Biochemist: The target is a bacterial DUF2442 domain-containing protein, possibly just one domain of it: MREYYDEKIKDIVFVASEIICAKSVEPLENYRLLITFSNCEKKVYDALALLEKPNFAPLKNKAFFNTARVECGTVVWNDELDLCPEDLWEKSKTI

The starting binder is a nanobody: QVQLVESGGGLVQPGGRLRLSCAASGFGYYVYAMQWYRQSPGTERELVAAIRLFFGTTDYGDSVKGRFTISRDNAKTTVYLEMNSLKPEDTATYYCSAYRRFMTYWGRGTQVTVSS

In silico complex, binder last:
């Protein structure tokens, strides 16, 4: 189903070339994110489930959660906290 | 240091089964997915199965659907490939990989040989 990904080269973005990616993000109340995707669709991602994971526990701080931004086609808070782009598209709900 | 260690390969008769394991260590952060690839001599590496670790979403190559199952432990440090109804064409080196932000990490591979 997926294109091959050669381990030696990082030139092929096997997922990004086939998948709609995030272009912008706006934090909403109740740990939700309004995401505009590359096809111009706007969807809402419910990040509440992330807070149950130890690595994502820092997002419980709403000021930090609200620093969400788009990098490399996905939502990022810092170098160690970001989301899978495929999950963003598949799990977000159309407005 | 990030490490991926595969185990469970071996020699098995057609129709047999094997269970591969890939233990991940050294990840101080969440990886998006872990995958199994395989490669036979003279061919390109091909995707066998993938699991996205946060939600557990799985995907399979067409030639293994219904025969192979990818799964993970609750700690998300080990992924498994349950291989059933093995055929000679499943003979290959099987590689574990982990993926995040366009970075792919690879294990050393484990050999699976299916022959009578």
């Amino acid at each position: 189903m997926r294109e091959y990904y050669d381990e030696k080269i990082k030139d092929i973005v096997f997922v990004a070339s086939e998948i709609i990616c995030a272009k912008s993000v706006e934090p909403l109340e109740n740990y939700r994110l309004l995401i505009t995707f590359s096809n111009c669709e706007k969807k809402v991602y419910d990040a509440l489930a992330l807070l149950e994971k130890p690595n994502f526990a820092p997002l419980k701080n709403k000021a930090f959660f609200n620093t969400a931004r788009v990098e490399c086609g996905t939502v990022v808070w810092n170098d160690e906290l970001d989301l899978c782009p495929e999950d963003l598209w598949e799990k977000s709900k159309t407005i | 240091q990030v490490q991926l260690v595969e185990s469970g390969g071996g020699l098995v008769q057609p129709g047999g089964r094997l269970r591969l394991s890939c233990a991940a260590s050294g990840f101080g952060y969440y990886v998006y997915a872990m995958q199994w690839y395989r490669q036979s001599p003279g061919t390109e590496r091909e995707l066998v199965a993938a699991i996205r670790l946060f939600f557990g979403t799985t995907d399979y190559g067409d030639s293994v659907k219904g025969r192979f199952t990818i799964s993970r432990d609750n700690a998300k440090t080990t992924v498994y490939l349950e291989m059933n109804s093995l055929k000679p064409e499943d003979t290959a080196t099987y590689y574990c990989s982990a993926y995040r932000r366009f970075m792919t990490y690879w294990g050393r591979g484990t050999q699976v040989t299916v022959s009578s």

Where does it sit?

Structural biologist: On a largely acidic surface. Numbering each chain sequentially, binder Tyr32 lies along target residues 82 to 85, binder Arg100 and Arg101 pair with target Asp82, and binder Arg52 with target Asp87 and Glu90. All structures and binding verdicts here come from computation, not experiment. Changed residues are always the binder's, their partners the target's, and each step is judged against the parent, the best design so far.

Biochemist: Thr104 in CDR3 grazes Tyr5. What happens to predicted binding if we change threonine 104 to asparagine?

Structural biologist: It improves, giving a new parent. Asn104 only brushes Asp11, Ile12 and Val13, but the pose shifts: binder Tyr99 hydrogen-bonds to Glu86 and binder Phe102 reaches Gly73 and Pro85, while binder Tyr29 loses its packing on Glu80. The benefit is probably indirect.

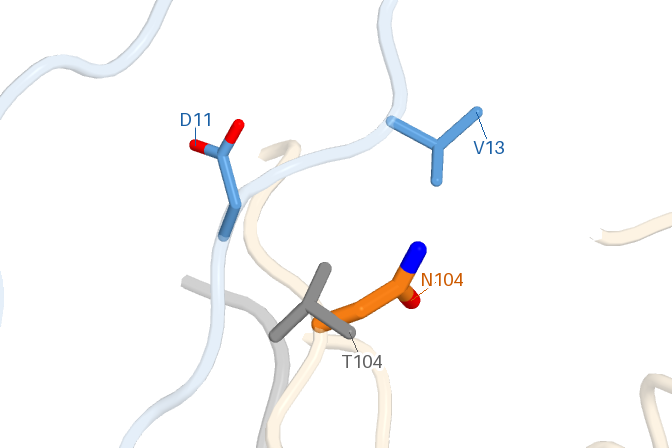
Threonine 104 to asparagine near Asp11 and Val13, with the old side chain gray, the new one orange and target residues blue. These views use one predicted model apiece and draw its polar contacts as dashes; only those that persist from model to model count as bonds in the text.

Biochemist: Tyr99 now holds Glu86, and neighbouring Met103 rests on Ile12. Is it correct that tyrosine 99 to leucine with methionine 103 to arginine is predicted to outperform the parent?

Structural biologist: No, it falls far short, with no reliable pose. Leucine cannot make that hydrogen bond, and arginine brings charge to a greasy contact; either could be responsible.

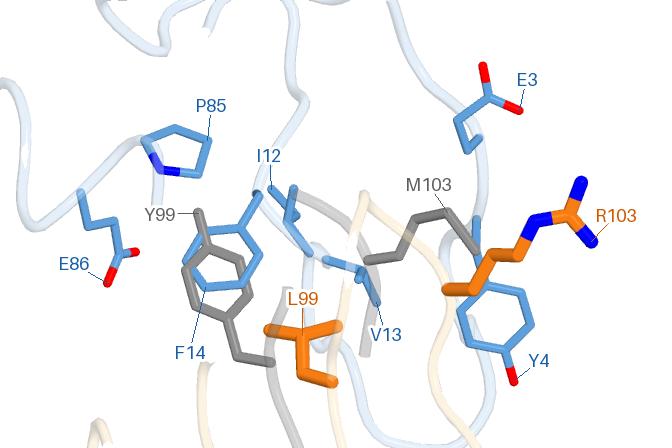
Tyrosine 99 to leucine and methionine 103 to arginine, with Ile12 and Glu86.

Biochemist: Phe102 lies against Ile19, Gly73 and Pro85. Is phenylalanine 102 to arginine, again with methionine 103 to arginine, a predicted upgrade?

Structural biologist: No, a large downgrade, and the binder cannot be placed with confidence. Although the target is acidic, these particular partners are nonpolar and probably suit charges poorly.

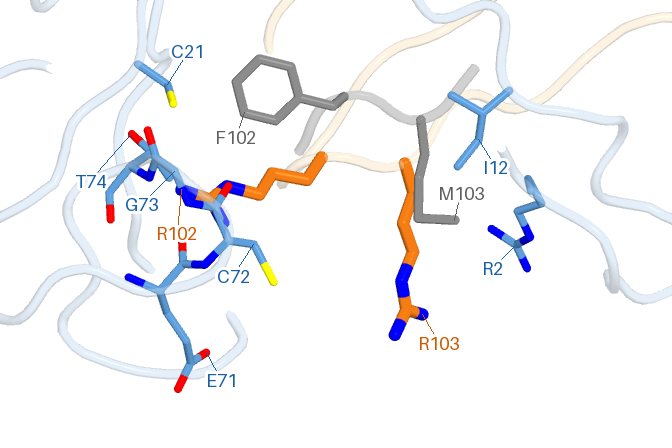
Phenylalanine 102 and methionine 103 to arginine, with Ile12 and Gly73.

Biochemist: Arg52 in CDR2 leans on Glu86 besides its two salt bridges; Tyr105 in CDR3 has no consistent partner. What do arginine 52 to glutamine and tyrosine 105 to glycine do?

Structural biologist: Predicted binding gets much weaker, with no dependable pose. Neutral glutamine cannot replace the salt bridges, though glycine might also loosen CDR3.

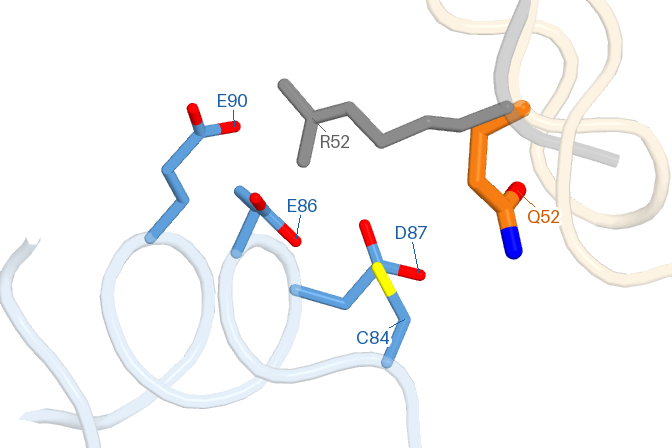
Arginine 52 to glutamine, with Glu86, Asp87 and Glu90.

Biochemist: Phe55 in CDR2 lies against Asp87 and Lys91, and Tyr99 still holds Glu86. Does phenylalanine 55 to methionine with tyrosine 99 to asparagine outperform the parent?

Structural biologist: No, it is predicted to underperform badly, and its placement is uncertain. Two rings go at once, so I can't apportion the loss.

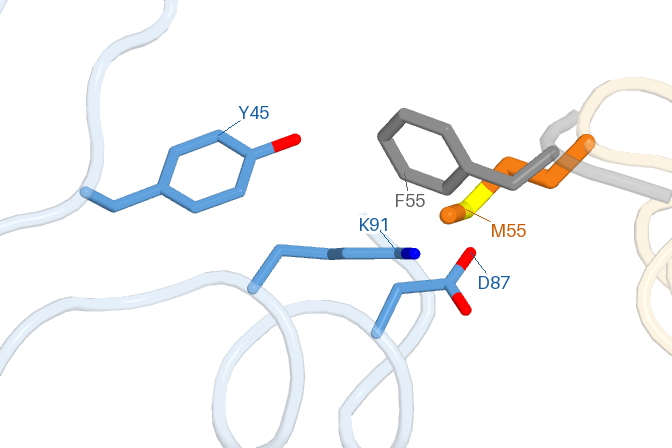
Phenylalanine 55 to methionine, with Tyr45, Asp87 and Lys91.

Biochemist: Tyr30 in CDR1 just skims Asn55. Is tyrosine 30 to histidine an upgrade, combined with phenylalanine 55 to aspartate at the Asp87 and Lys91 contact?

Structural biologist: No, a steep predicted downgrade. His30 meets Phe56 and Asp55 pairs with Lys91, but the shifted pose brings binder Arg52 near that same positive lysine. Trading a ring for an acid beside target Asp87 may cost more than the salt bridge earns.

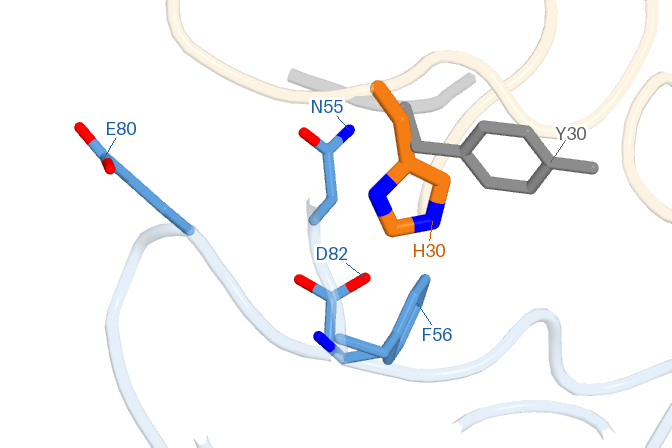
Tyrosine 30 to histidine, with Asn55 and Phe56.

Biochemist: Tyr29 in CDR1 grazes Glu80, and Asn104 brushes residues 11 to 13. What happens with tyrosine 29 to phenylalanine and asparagine 104 to serine?

Structural biologist: Modelled binding weakens. Phe29 finds no lasting partner, Ser104 skims Asp11 and Ile12, and binder Phe102 leaves Pro85, which may be the cost.

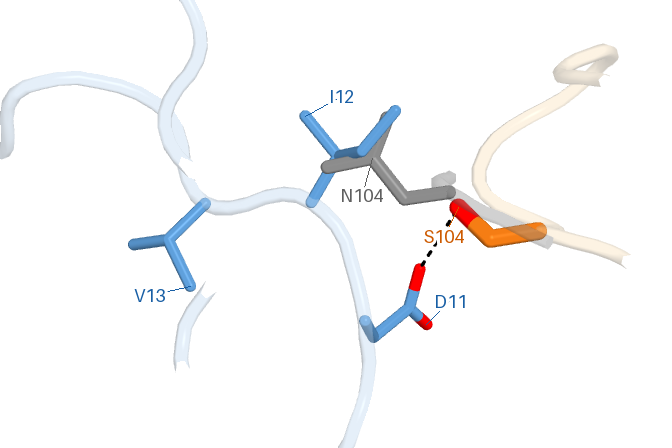
Asparagine 104 to serine, with Asp11, Ile12 and Val13.

Biochemist: Tyr32 in CDR1 covers residues 82 to 85, hydrogen-bonding to Asp82 and the Leu83 backbone. Phe54 in CDR2 touches Leu50, Lys53 and Phe56. Does tyrosine 32 to tryptophan with phenylalanine 54 to methionine beat the parent?

Structural biologist: Yes, it is predicted to, and both carry forward. Trp32 gives up the backbone bond but keeps the rest and adds Thr74; Met54 retains all three partners. The pose shifts, settling binder Tyr29 on Glu80 and Tyr30 on Asn55 and Phe56, while binder Tyr99 leaves Glu86 and Phe102 leaves Gly73. The broader ring may help, but neither change is isolated.

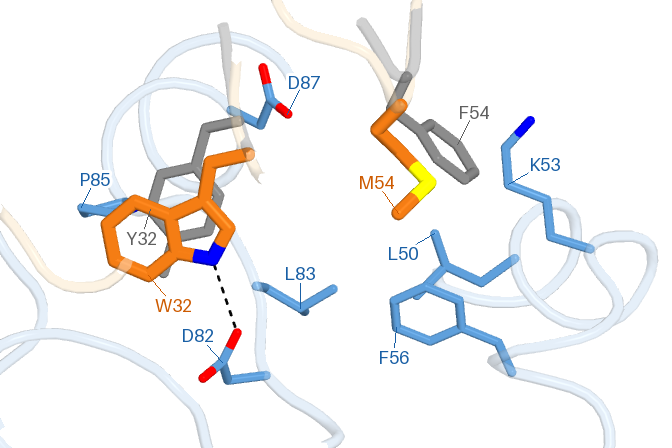
Tyrosine 32 to tryptophan and phenylalanine 54 to methionine, with Leu50, Phe56, Asp82 and Pro85.

Biochemist: With Trp32 spanning that stretch, is tryptophan 32 to threonine an upgrade?

Structural biologist: No, a severe predicted downgrade, without a credible pose. This single change suggests that the stretch needs a large side chain covering it.

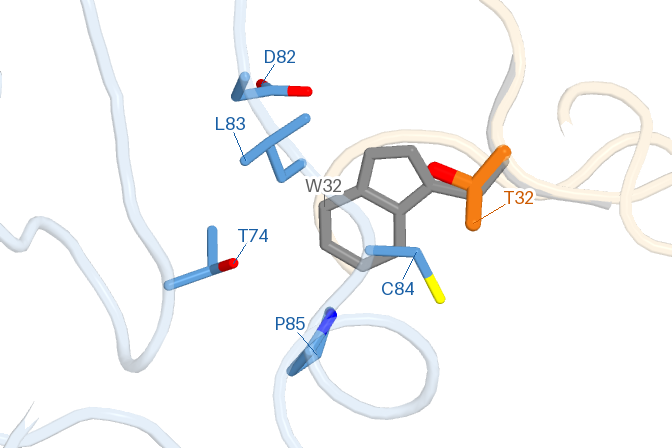
Tryptophan 32 to threonine, with Thr74 and residues 82 to 85.

Biochemist: Asn104 now has no regular partner. What happens if we take asparagine 104 to phenylalanine?

Structural biologist: Predicted binding gets weaker. The ring reaches Ile9 and Val13, but the pose moves, separating binder Tyr30 from Asn55 and binder Phe102 from Pro85. The new contacts apparently don't repay those losses.

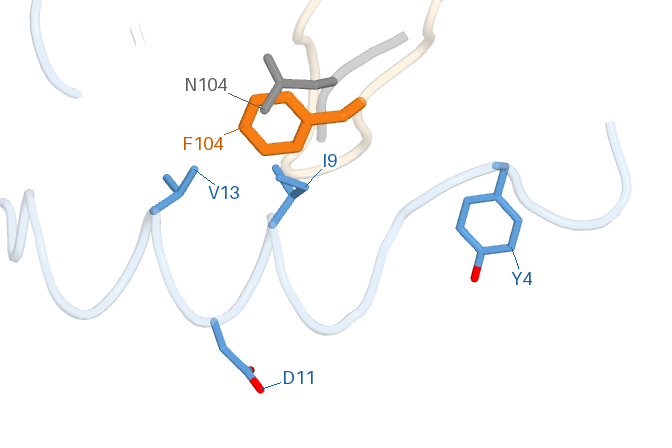
Asparagine 104 to phenylalanine, with Ile9 and Val13.

Biochemist: Phe102 sits on Pro85, and Met103 now has no firm contact. Does phenylalanine 102 to leucine with methionine 103 to proline outperform the parent?

Structural biologist: No, predicted performance is on par, so the parent stays. In a shifted pose, Leu102 finds Ile12 and Phe14, Pro103 grazes Asp11, and binder Lys76 nears the like-charged Lys53. One nonpolar contact seems to substitute for another.

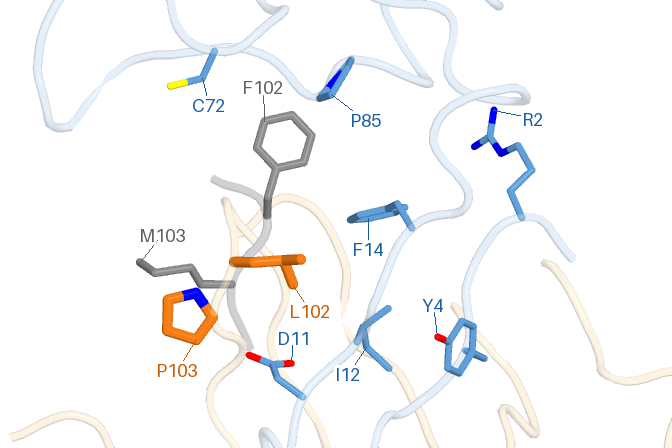
Phenylalanine 102 to leucine and methionine 103 to proline, with Ile12, Phe14 and Pro85.

Biochemist: Arg100 in CDR3 pairs with Asp82 and hydrogen-bonds to the Asp79 backbone. Is arginine 100 to histidine an upgrade?

Structural biologist: No, a sideways move in the predictions, and it isn't kept. The pose adjusts, and His100 lies against Asp82 and hydrogen-bonds to it, so a salt bridge seems dispensable here.

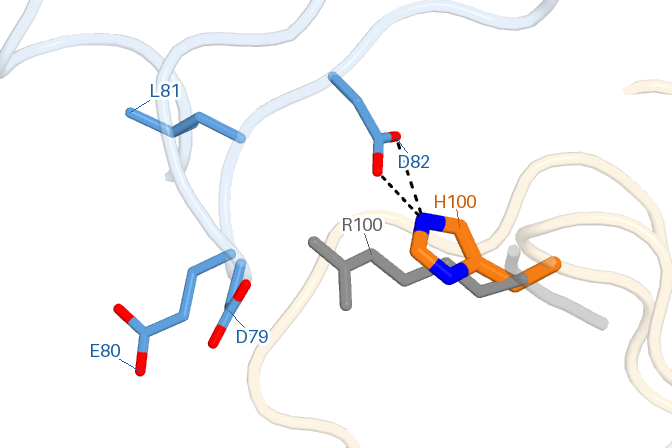
Arginine 100 to histidine, with Asp79 and Asp82.

Biochemist: What happens at the unpartnered Asn104 with asparagine 104 to glycine?

Structural biologist: Binding is predicted to weaken. Gly104 skims Tyr4 and Ile9, and binder Phe102 again loses Pro85. Asparagine may help shape the loop, since its own contacts don't explain the preference.

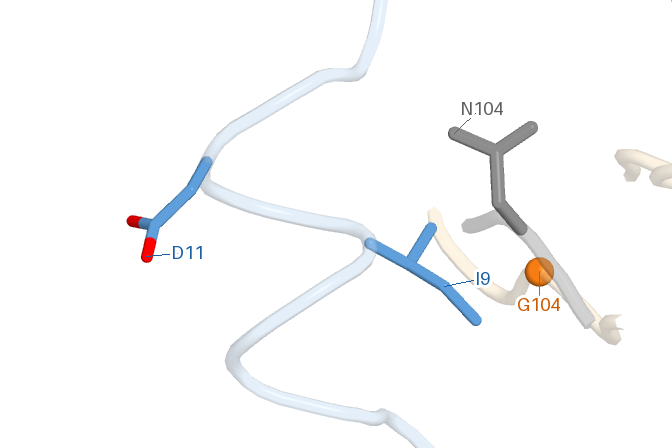
Asparagine 104 to glycine, with Ile9 and Asp11.

Biochemist: Phe55 still rests on Asp87 and Lys91; Arg101 in CDR3 touches Val76 and pairs with Asp82. Does phenylalanine 55 to leucine with arginine 101 to lysine outperform the parent?

Structural biologist: No, it is predicted to do far worse. Leu55 keeps both partners and Lys101 the salt bridge, but the Val76 contact goes, and binder Tyr30 leaves Asn55 as the pose shifts. Side-chain shape may matter at either position.

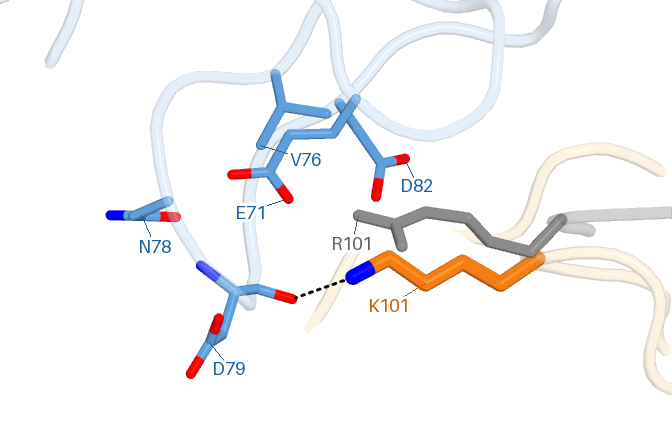
Arginine 101 to lysine, with Val76 and Asp82.

Biochemist: Is arginine 100 to glycine, at the Asp79 and Asp82 contact, an upgrade?

Structural biologist: No, a large predicted downgrade. Gly100 holds nothing. The binder shifts, its Met54 backbone bonding to Lys53 and its Arg101 pressing on Asp82, but its Tyr30 and Phe102 lose Asn55 and Pro85. Taken with histidine, this suggests position 100 needs a side chain that engages Asp82.

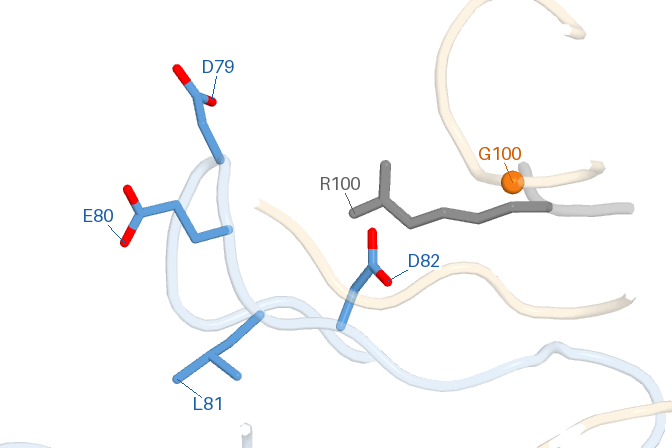
Arginine 100 to glycine, with Asp79 and Asp82.

Biochemist: Trp32 covers Thr74 and residues 82 to 85, while Met103 remains free. What happens with tryptophan 32 to tyrosine and methionine 103 to arginine?

Structural biologist: Predicted binding drops sharply. Tyr32 recovers its old contacts without Thr74, Arg103 grazes Ile9, and the shifted pose costs binder Arg52 its packing and a salt bridge with Glu86. Earlier parents tolerate tyrosine, so I suspect Arg103, though it never appears alone.

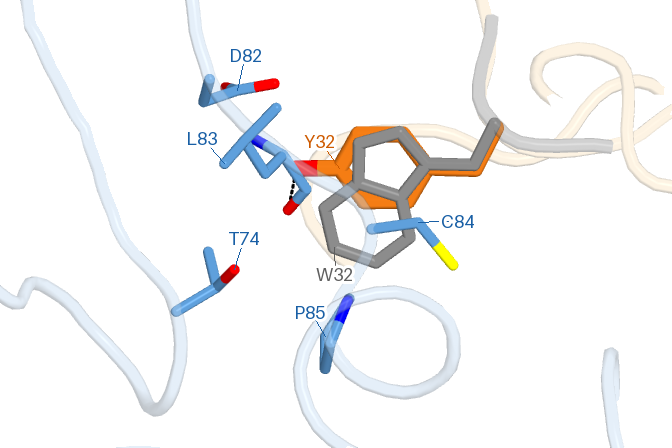
Tryptophan 32 to tyrosine, with Thr74 and residues 82 to 85.

Biochemist: Phe55 lies on Asp87 and Lys91, and nearby Thr57 brushes Glu90. Does phenylalanine 55 to tyrosine with threonine 57 to glutamine outperform the parent?

Structural biologist: Yes, it is predicted to, and becomes the parent. Tyr55 keeps the packing and adds a hydrogen bond to Tyr45, while the longer Gln57 bonds to Glu90. Together they seem to outweigh binder Arg52 losing its Glu86 salt bridge.

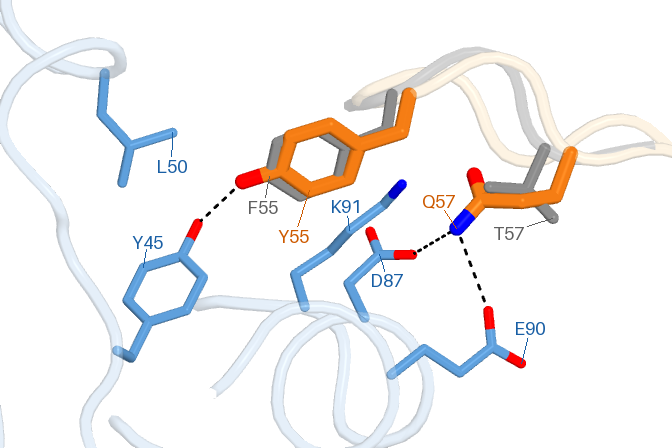
Phenylalanine 55 to tyrosine and threonine 57 to glutamine, with Tyr45, Glu90 and Lys91.

Biochemist: Tyr29 rests on Glu80, and Arg52 still pairs with Asp87 and Glu90. Is tyrosine 29 to serine with arginine 52 to aspartate an upgrade?

Structural biologist: No, a major predicted downgrade, with no trustworthy pose. Aspartate among target acids should be repelled, though losing the tyrosine ring may contribute.

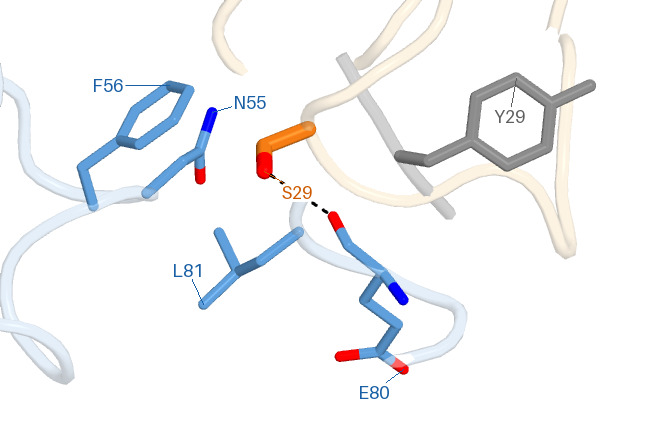
Tyrosine 29 to serine, with Glu80 and Leu81.

Biochemist: Which design comes out best?

Structural biologist: The one carrying Trp32, Met54, Tyr55, Gln57 and Asn104, predicted to bind far better than the start, with a confidently modelled interface: QVQLVESGGGLVQPGGRLRLSCAASGFGYYVWAMQWYRQSPGTERELVAAIRLMYGQTDYGDSVKGRFTISRDNAKTTVYLEMNSLKPEDTATYYCSAYRRFMNYWGRGTQVTVSS

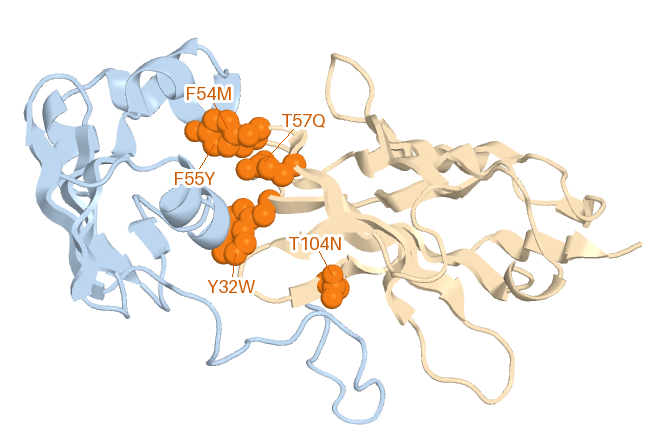
The whole final complex, target pale blue and binder pale orange, with side chains that differ from the start as orange spheres.

Biochemist: So what does this target want?

Structural biologist: The predictions favor a large aromatic at binder position 32, over target residues 82 to 85, with polar partners for the surrounding acids: arginine or histidine at 100 and arginine at 101 for Asp82, and arginine at 52 for Asp87 and Glu90. They favor nonpolar side chains at 54 and 102, tyrosine at 55 together with glutamine at 57 for added hydrogen bonds, and asparagine at 104, despite its scant contact.

They disfavor shrinking 32 or 100 to a very small residue. On evidence from paired changes only, they also argue against acids at 52 or 55, arginine at 102 or 103, and losing the ring at 55. Positive charge seems useful where it meets a target acid, rather than everywhere on this surface.